# Side-chain changes in a minibinder against 2-oxoglutarate ferredoxin oxidoreductase subunit delta

The target was 2-oxoglutarate ferredoxin oxidoreductase subunit delta from Chloroflexota.

Target sequence: MTELVSAEGKTSEKHSRKGPRGEVKIFATWCKGCNICVVFCPTHVLAMHPSGNHPVVVEPENCTACHFCDTHCPDLALVVRKIE

Starting binder: SPEEEKYVKAMLKLHEEYKNSSKKEQLKLIKKFRKLHNEFMPDLIKEVKEAIKSGKSRKETYKLIMKFFKNHPKFDKVMKLLHELFRDFLLEQQ

Modelled complex:
């Protein structure tokens, strides 16, 4: 049995999950574009929109619900919800 | 610092008002919280934007932010407290 990690390409998401995950919600119209959340995210979930006005979620699977981004946002323009 | 104490005191007053407030009042209190943050943090925000524009590394920029919050631990702690208090309200806004 070539098991779960075989070359079938099914080894990724099902077996890589560790600990809690989070979902980042962004209120773009509240954001003034400080970049703090993008810089603070240890797992690179966020990037600034090309306009530079607010973040967007670019790697949602990397969020660990650490709350570094939302608890340091001066505009209260992000909130993180713990999932699973 | 005296400036930190001023903002921490104002933020704690908002905490007390929030606990006894309706959802309509909660939105108004959140707007006051945002105002206090932007009055206390403008130099940090400017410094972060300038660091990014000048091409400083993410690690260098992270250190600037960490230094600010390490120098203002009461402000940092109250920000965290208030964000935790506001989380349910913010989740309902989407």
């Amino acid at each position: 049995m070539t098991e779960l990690v075989s070359a079938e390409g099914k080894t990724s998401e099902k077996h890589s999950r560790k600990g809690p995950r989070g979902e980042v919600k962004i209120f773009a119209t509240w954001c003034k574009g400080c970049n703090i959340c993008v810089v603070f995210c240890p797992t690179h979930v966020l990037a600034m929109h090309p306009s530079g006005n607010h973040p967007v979620v670019v790697e949602p699977e990397n969020c660990t619900a650490c709350h570094f981004c939302d608890t340091h946002c001066p505009d209260l323009a992000l909130v993180v919800r713990k999932i699973e | 610092s005296p400036e930190e104490e001023k903002y921490v005191k104002a933020m704690l007053k908002l905490h007390e008002e929030y606990k006894n407030s309706s959802k309509k009042e909660q939105l108004k209190l959140i707007k006051k919280f945002r105002k206090l943050h932007n009055e206390f943090m403008p130099d940090l925000i400017k410094e972060v934007k300038e660091a990014i524009k000048s091409g400083k590394s993410r690690k260098e920029t992270y250190k600037l932010i960490m230094k600010f919050f390490k120098n203002h631990p009461k402000f940092d702690k109250v920000m965290k407290l208030l964000h935790e208090l506001f989380r349910d309200f913010l989740l309902e806004q989407q």

All structures and binding outcomes described here were predicted by computation, and none was measured.

## Arg58Leu + Phe69His

Binder Arg58, in helix 3, hydrogen-bonded to the target's His44 and the backbone of Val38, Val39 and Cys41. Phe69, in the same helix, rested on target His72. Predicted binding moved downward from the starting design, which remained the current lead. Leu58 only grazed target Val39, while His69 still met His72. Leucine's side chain cannot form hydrogen bonds, which probably contributed to the loss.

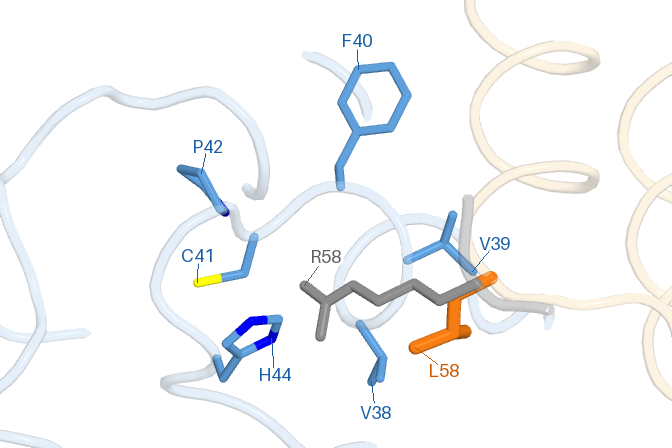
Arg58Leu beside target Val38, Val39, Cys41 and His44, with the old side chain gray, the new one orange and target residues blue. Only one of the repeated predictions is pictured each time, with dashes for its possible hydrogen bonds; a bond that most other predictions lack is treated as absent in the text.

## Phe69Leu + Lys80Leu + Gln94Asp

Binder Phe69, Lys80 and the terminal Gln94 touched target His72, Thr71 and Phe27, respectively. The candidate's predicted interaction lost strength against the current lead. Leu69 reached target Phe40 as well as His72, and Leu80 kept Thr71, but Asp94 left Phe27 and only brushed Lys25. Binder Met79 also lost target His72, so poorer packing around these rings may have been responsible.

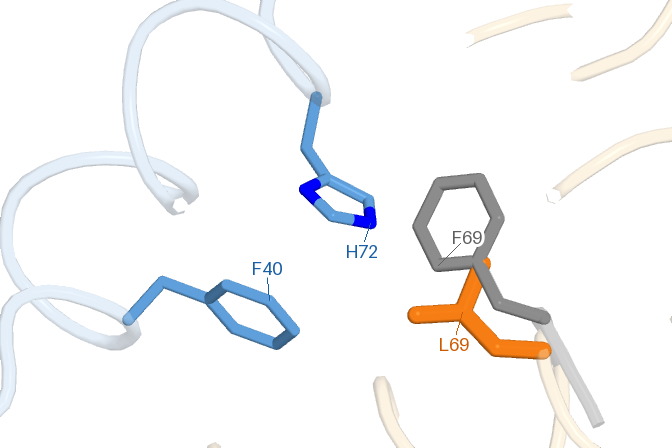
Phe69Leu with target Phe40 and His72.

## Phe33Leu + Leu44Lys

In binder helix 2, Phe33 lay against target Leu76, and Leu44 skimmed Ile36. With these changes, the modelled association seemed to deteriorate sharply. Neither new residue kept a steady target contact, and binder Ile30 also lost target Leu76. Leucine may have been too short to replace the ring, although placing a charged lysine near a hydrophobic residue could also have been costly.

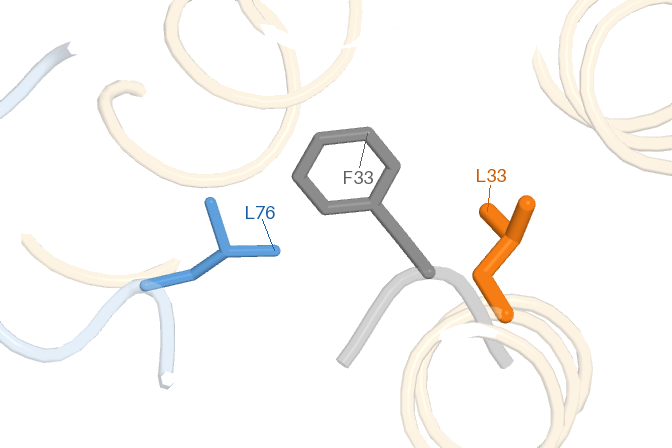
Phe33Leu with target Leu76.

## Ile45Met + Ile52Leu

Further along binder helix 2, Ile45 touched target Cys34 and Pro74, and Ile52 touched Asn35. The predicted hold on the target became looser. Both replacements retained these partners, and Leu52 added target Val39, so the contacts did not explain the decline.

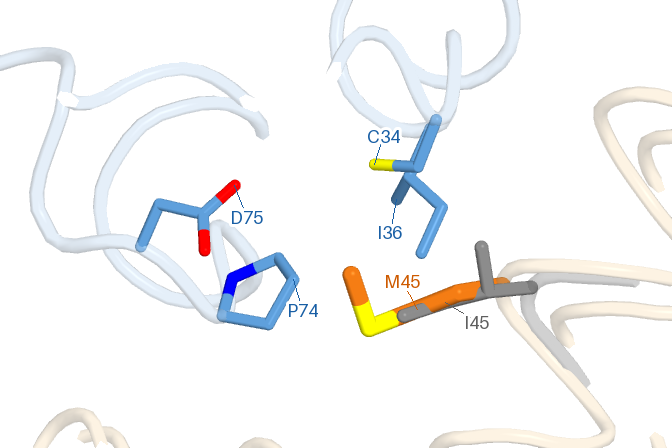
Ile45Met with target Cys34, Ile36, Pro74 and Asp75.

## Ile65Trp + His83Thr

Binder Ile65 sat on the target's hydrophobic Ile36, Val39 and Phe40. His83, in helix 4, hydrogen-bonded to the backbone of target Asp70 and Cys73 and lay against Thr71 and Leu76. The direction of predicted binding was downward. Trp65 traded target Val39 for His72, while Thr83 kept only Thr71. Threonine was presumably too short to reach the backbone, and the bulky tryptophan may have disturbed the fit.

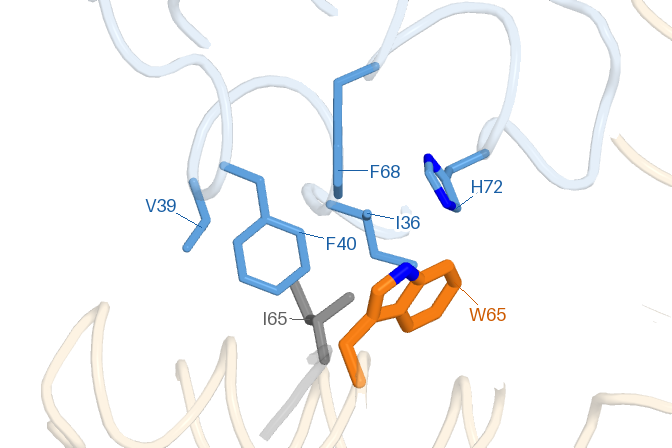
Ile65Trp with target Ile36, Val39, Phe40 and His72.

## Ile45Thr + Arg58Gln

Binder Ile45 bridged target Cys34 and Pro74, while Arg58 bonded to His44 and the backbone around Val39. This candidate's computed interaction was weaker than the current lead's. Thr45 lost target Pro74, and Gln58 bonded to the Val39 backbone but no longer to Val38, Cys41 or His44. Shortening either side chain could have accounted for the result.

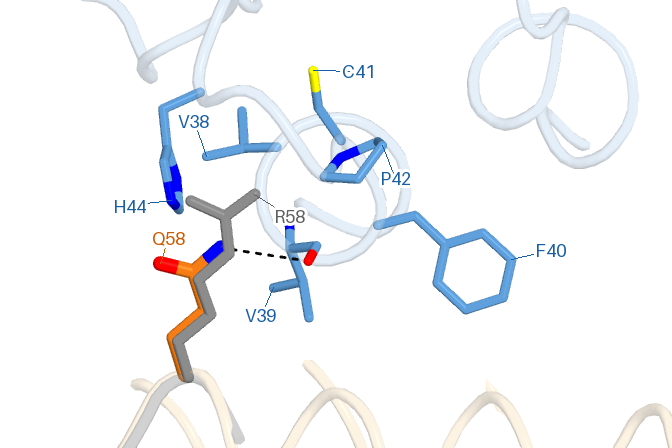
Arg58Gln with target Val38, Val39, Cys41 and His44.

## Ile30Val + Arg58Lys

Binder Ile30, in helix 2, touched target Trp30 and Leu76, and Arg58 supplied hydrogen bonds around target Cys41. The predicted association seemed to hold, and the current lead was retained. Val30 kept both partners, while Lys58 preserved bonds to target His44 and the Cys41 backbone. A long, positively charged donor apparently sufficed here, even without arginine's other backbone bonds.

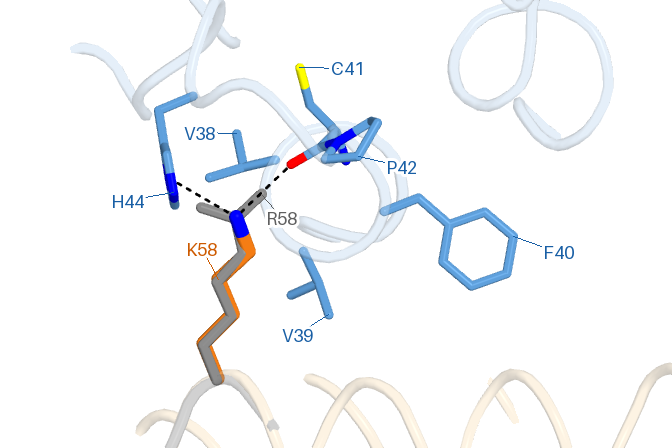
Arg58Lys with target Val38, Val39, Cys41 and His44.

## His15Ala + Phe33His

Binder His15, in helix 1, had no steady target contact, whereas Phe33 rested on target Leu76. The modelled hold became tighter, and this candidate became the current lead. Ala15 made no steady contact either, His33 retained Leu76, and binder His37 gained a hydrogen bond to the target's Pro74 backbone. A smaller, more polar ring may have suited position 33, but alanine's preference for helices could also have helped.

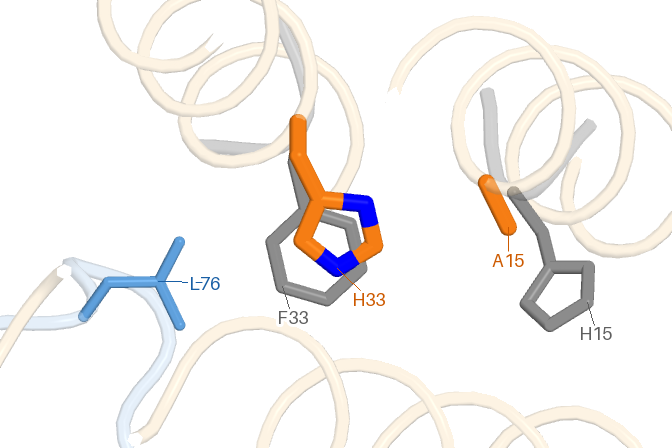
Phe33His and His15Ala, with target Leu76.

## Phe69Asn + Asp76Ala

Binder Phe69 and Asp76 both engaged target His72, the former through packing and the latter through a hydrogen bond. Predicted binding moved steeply downward from the new lead. Asn69 hydrogen-bonded to His72, but Ala76 made no steady contact. The new bond apparently could not compensate for losing the aromatic ring and the carboxylate together.

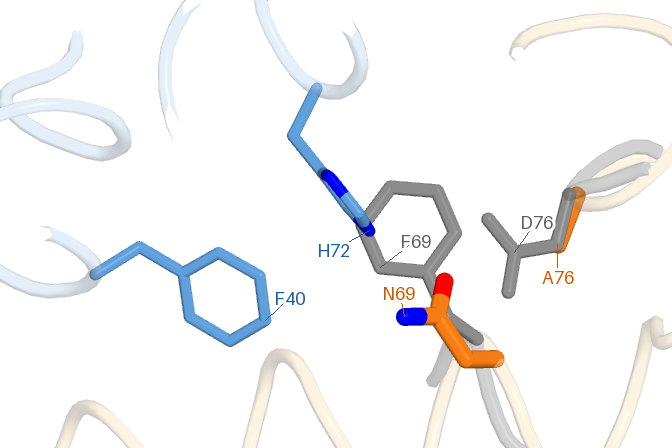
Phe69Asn and Asp76Ala, with target Phe40 and His72.

## Phe69Glu + Leu91Phe

Binder Phe69 lay on target His72, and Leu91, near the end of helix 4, lay on the target's strand residues Val79 and Arg81. The predicted interaction lost much of its strength. Glu69 bonded to His72, but binder Asp76 lost its own bond there. Phe91 spread onto target Glu23, Lys25 and Val80. Partly burying a charge at position 69 may have outweighed this broader contact.

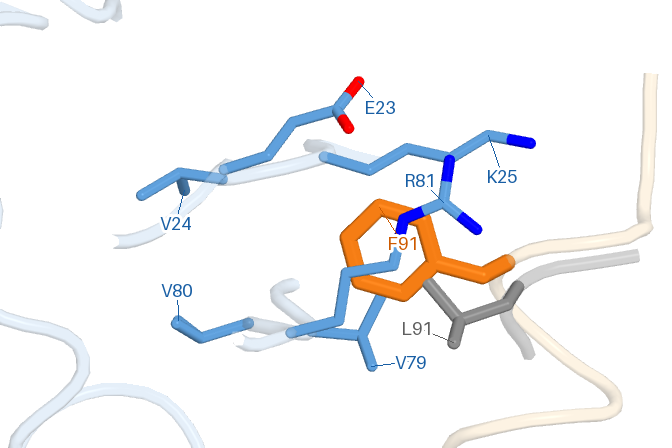
Leu91Phe with target Glu23, Lys25, Val79, Val80 and Arg81.

## Phe69Trp + Leu90Phe

Binder Phe69 contacted target His72, while Leu90 nestled among Phe27, Trp30 and Val79. With both enlarged, the modelled association seemed to deteriorate. All these contacts survived, and Phe90 added target Leu76. Crowding was possible, but the contacts offered no clear explanation.

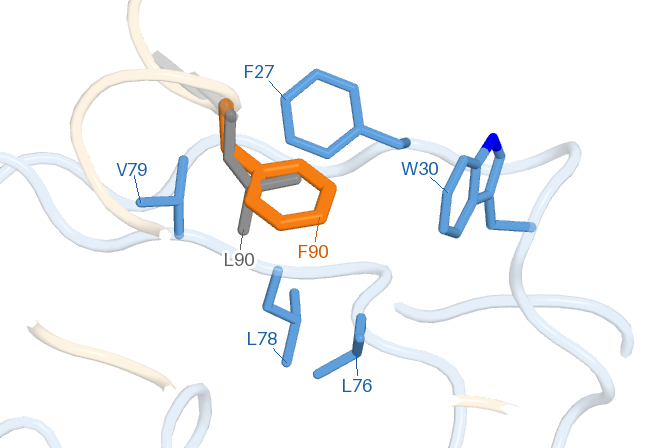
Leu90Phe with target Phe27, Trp30, Leu76 and Val79.

## His33Lys + His37Arg + Tyr62Ser

Binder His33 touched target Leu76, His37 bonded to the Pro74 backbone, and Tyr62 covered Val39 and Phe40. The effect was a looser predicted hold. Lys33 kept Leu76, and Arg37 bonded instead to the backbone of target Thr71 and Cys73, but Ser62 hardly reached its partners. Uncovering that hydrophobic patch was a plausible cost, though it was not tested separately.

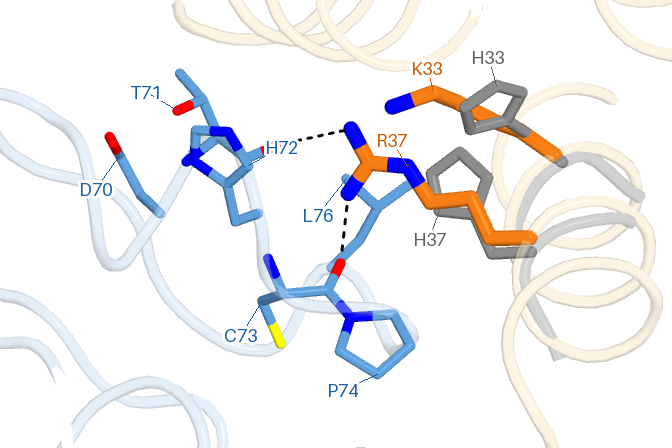
His37Arg and His33Lys, with target Thr71, Cys73, Pro74 and Leu76.

## His33Phe + Gln93Asn

Binder His33 lay against target Leu76, and Gln93, at the end of helix 4, against Phe27. Computed binding shifted downward. The restored Phe33 kept Leu76, while the shorter Asn93 only grazed Phe27. This was consistent with a preference for histidine at position 33, but reduced contact with Phe27 could equally have explained it.

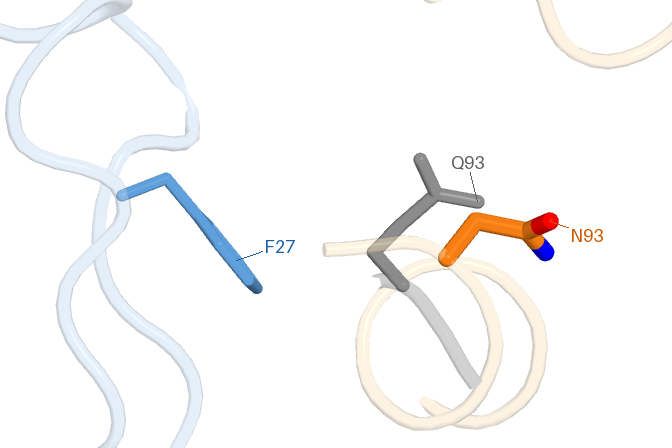
Gln93Asn with target Phe27.

## Val48Ser + Lys49Thr + Arg58Trp

Binder Val48 and Lys49 lightly touched the target around Cys34, while Arg58 bonded to His44 and the backbone of Val39 and Cys41. The candidate's predicted interaction fell below the current lead's. Ser48 and the backbone of Thr49 both hydrogen-bonded to the Cys34 backbone, but Trp58 merely leaned on target Val38 and Val39. As with leucine, hydrophobic contact seemed a poor substitute for arginine's hydrogen bonds.

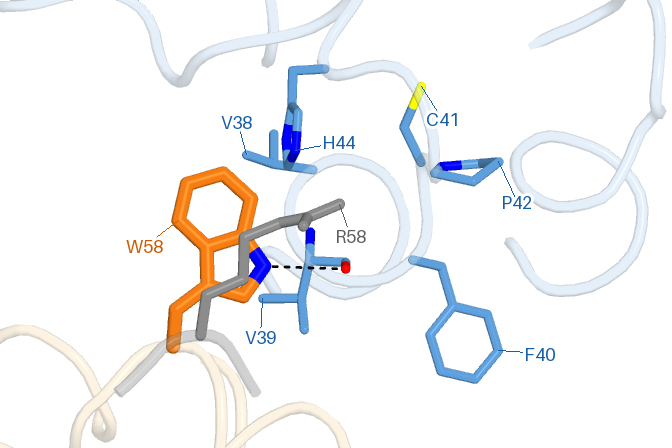
Arg58Trp with target Val38, Val39, Cys41 and His44.

## His37Ala + Tyr62Arg + Leu91Glu

Binder His37 engaged target Pro74, Tyr62 covered Val39 and Phe40, and Leu91 touched Val79 and Arg81. The modelled association seemed to improve, and this candidate became the current lead. Ala37 still touched Pro74 without the hydrogen bond, and Glu91 kept only Val79. Arg62 retained both partners and added a bond to the target's Phe40 backbone, while binder Ile65 gained target Phe68. Arginine's long nonpolar stem and donor tip may have suited this patch, although no change was isolated.

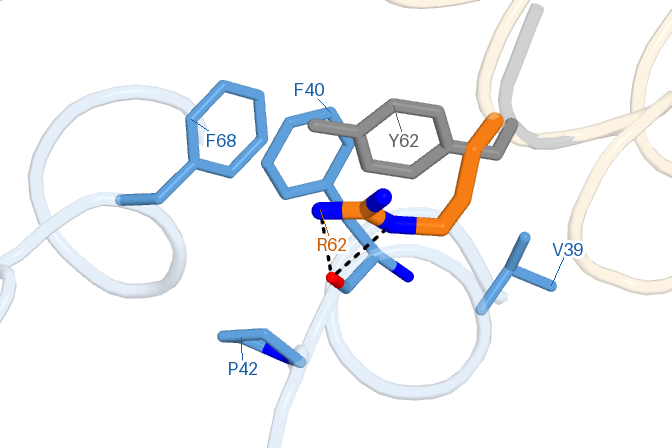
Tyr62Arg with target Val39, Phe40, Pro42 and Phe68.

## Leu27His + Ile30Val

Binder Leu27 and Ile30, both in helix 2, rested on target Trp30. The predicted hold was neither tighter nor looser, and the current lead was kept. Val30 still touched Trp30, whereas His27 had no steady contact, suggesting that Leu27 had contributed little.

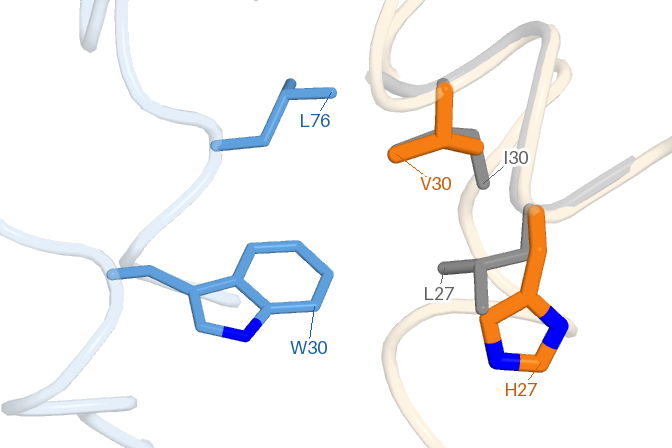
Ile30Val and Leu27His, with target Trp30 and Leu76.

## The resulting design and the target's preferences

The best design carried His15Ala + Phe33His + His37Ala + Tyr62Arg + Leu91Glu. It was predicted to bind far better than the starting design, with a confidently modelled interface.

Final binder: SPEEEKYVKAMLKLAEEYKNSSKKEQLKLIKKHRKLANEFMPDLIKEVKEAIKSGKSRKETRKLIMKFFKNHPKFDKVMKLLHELFRDFLEEQQ

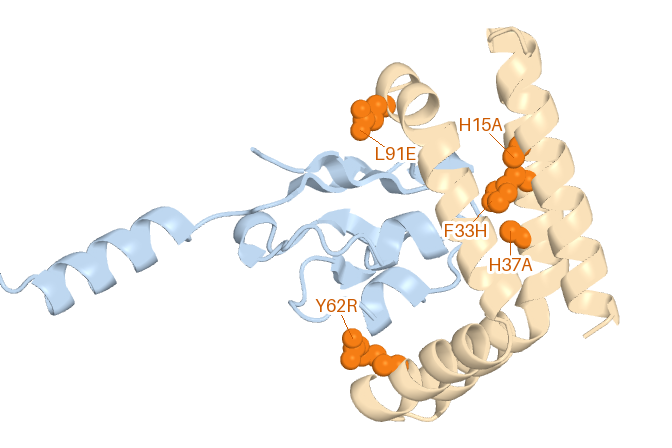
The whole final complex, with the target pale blue, the binder pale orange and side chains that differ from the start as orange spheres.

Because changes always came in groups, preferences at single positions remained inferences. Around target Val39, Phe40 and Cys41, the predictions favored long, positively charged side chains able to bond to the backbone: arginine or lysine at binder position 58 and arginine at 62, beside a hydrophobic Ile65. At target His72, they favored binder Phe69 with Asp76, since every candidate that replaced Phe69 fared worse.

Target Leu76 appeared best served by a ring at binder position 33, with histidine in the best design. The predictions also favored retaining binder Ile45 against target Cys34, His83 bonded to the Asp70 backbone, and Leu90 against Phe27 and Trp30. Binder Arg34 and Asn38 bonded to target Asp75, and Arg87 formed a salt bridge with Asp70, but these were never varied. Binder positions 27, 30, 37 and 91 appeared more tolerant.

The predictions argued against hydrophobic or shorter neutral residues at binder position 58, small side chains at 62 and 83, polar replacements for Phe69, and added bulk at 65, 69 and 90. They favored preserving hydrogen bonds to the backbone around target Cys41 and Asp70, together with closely fitting hydrophobic cover, over simply enlarging the contact surface.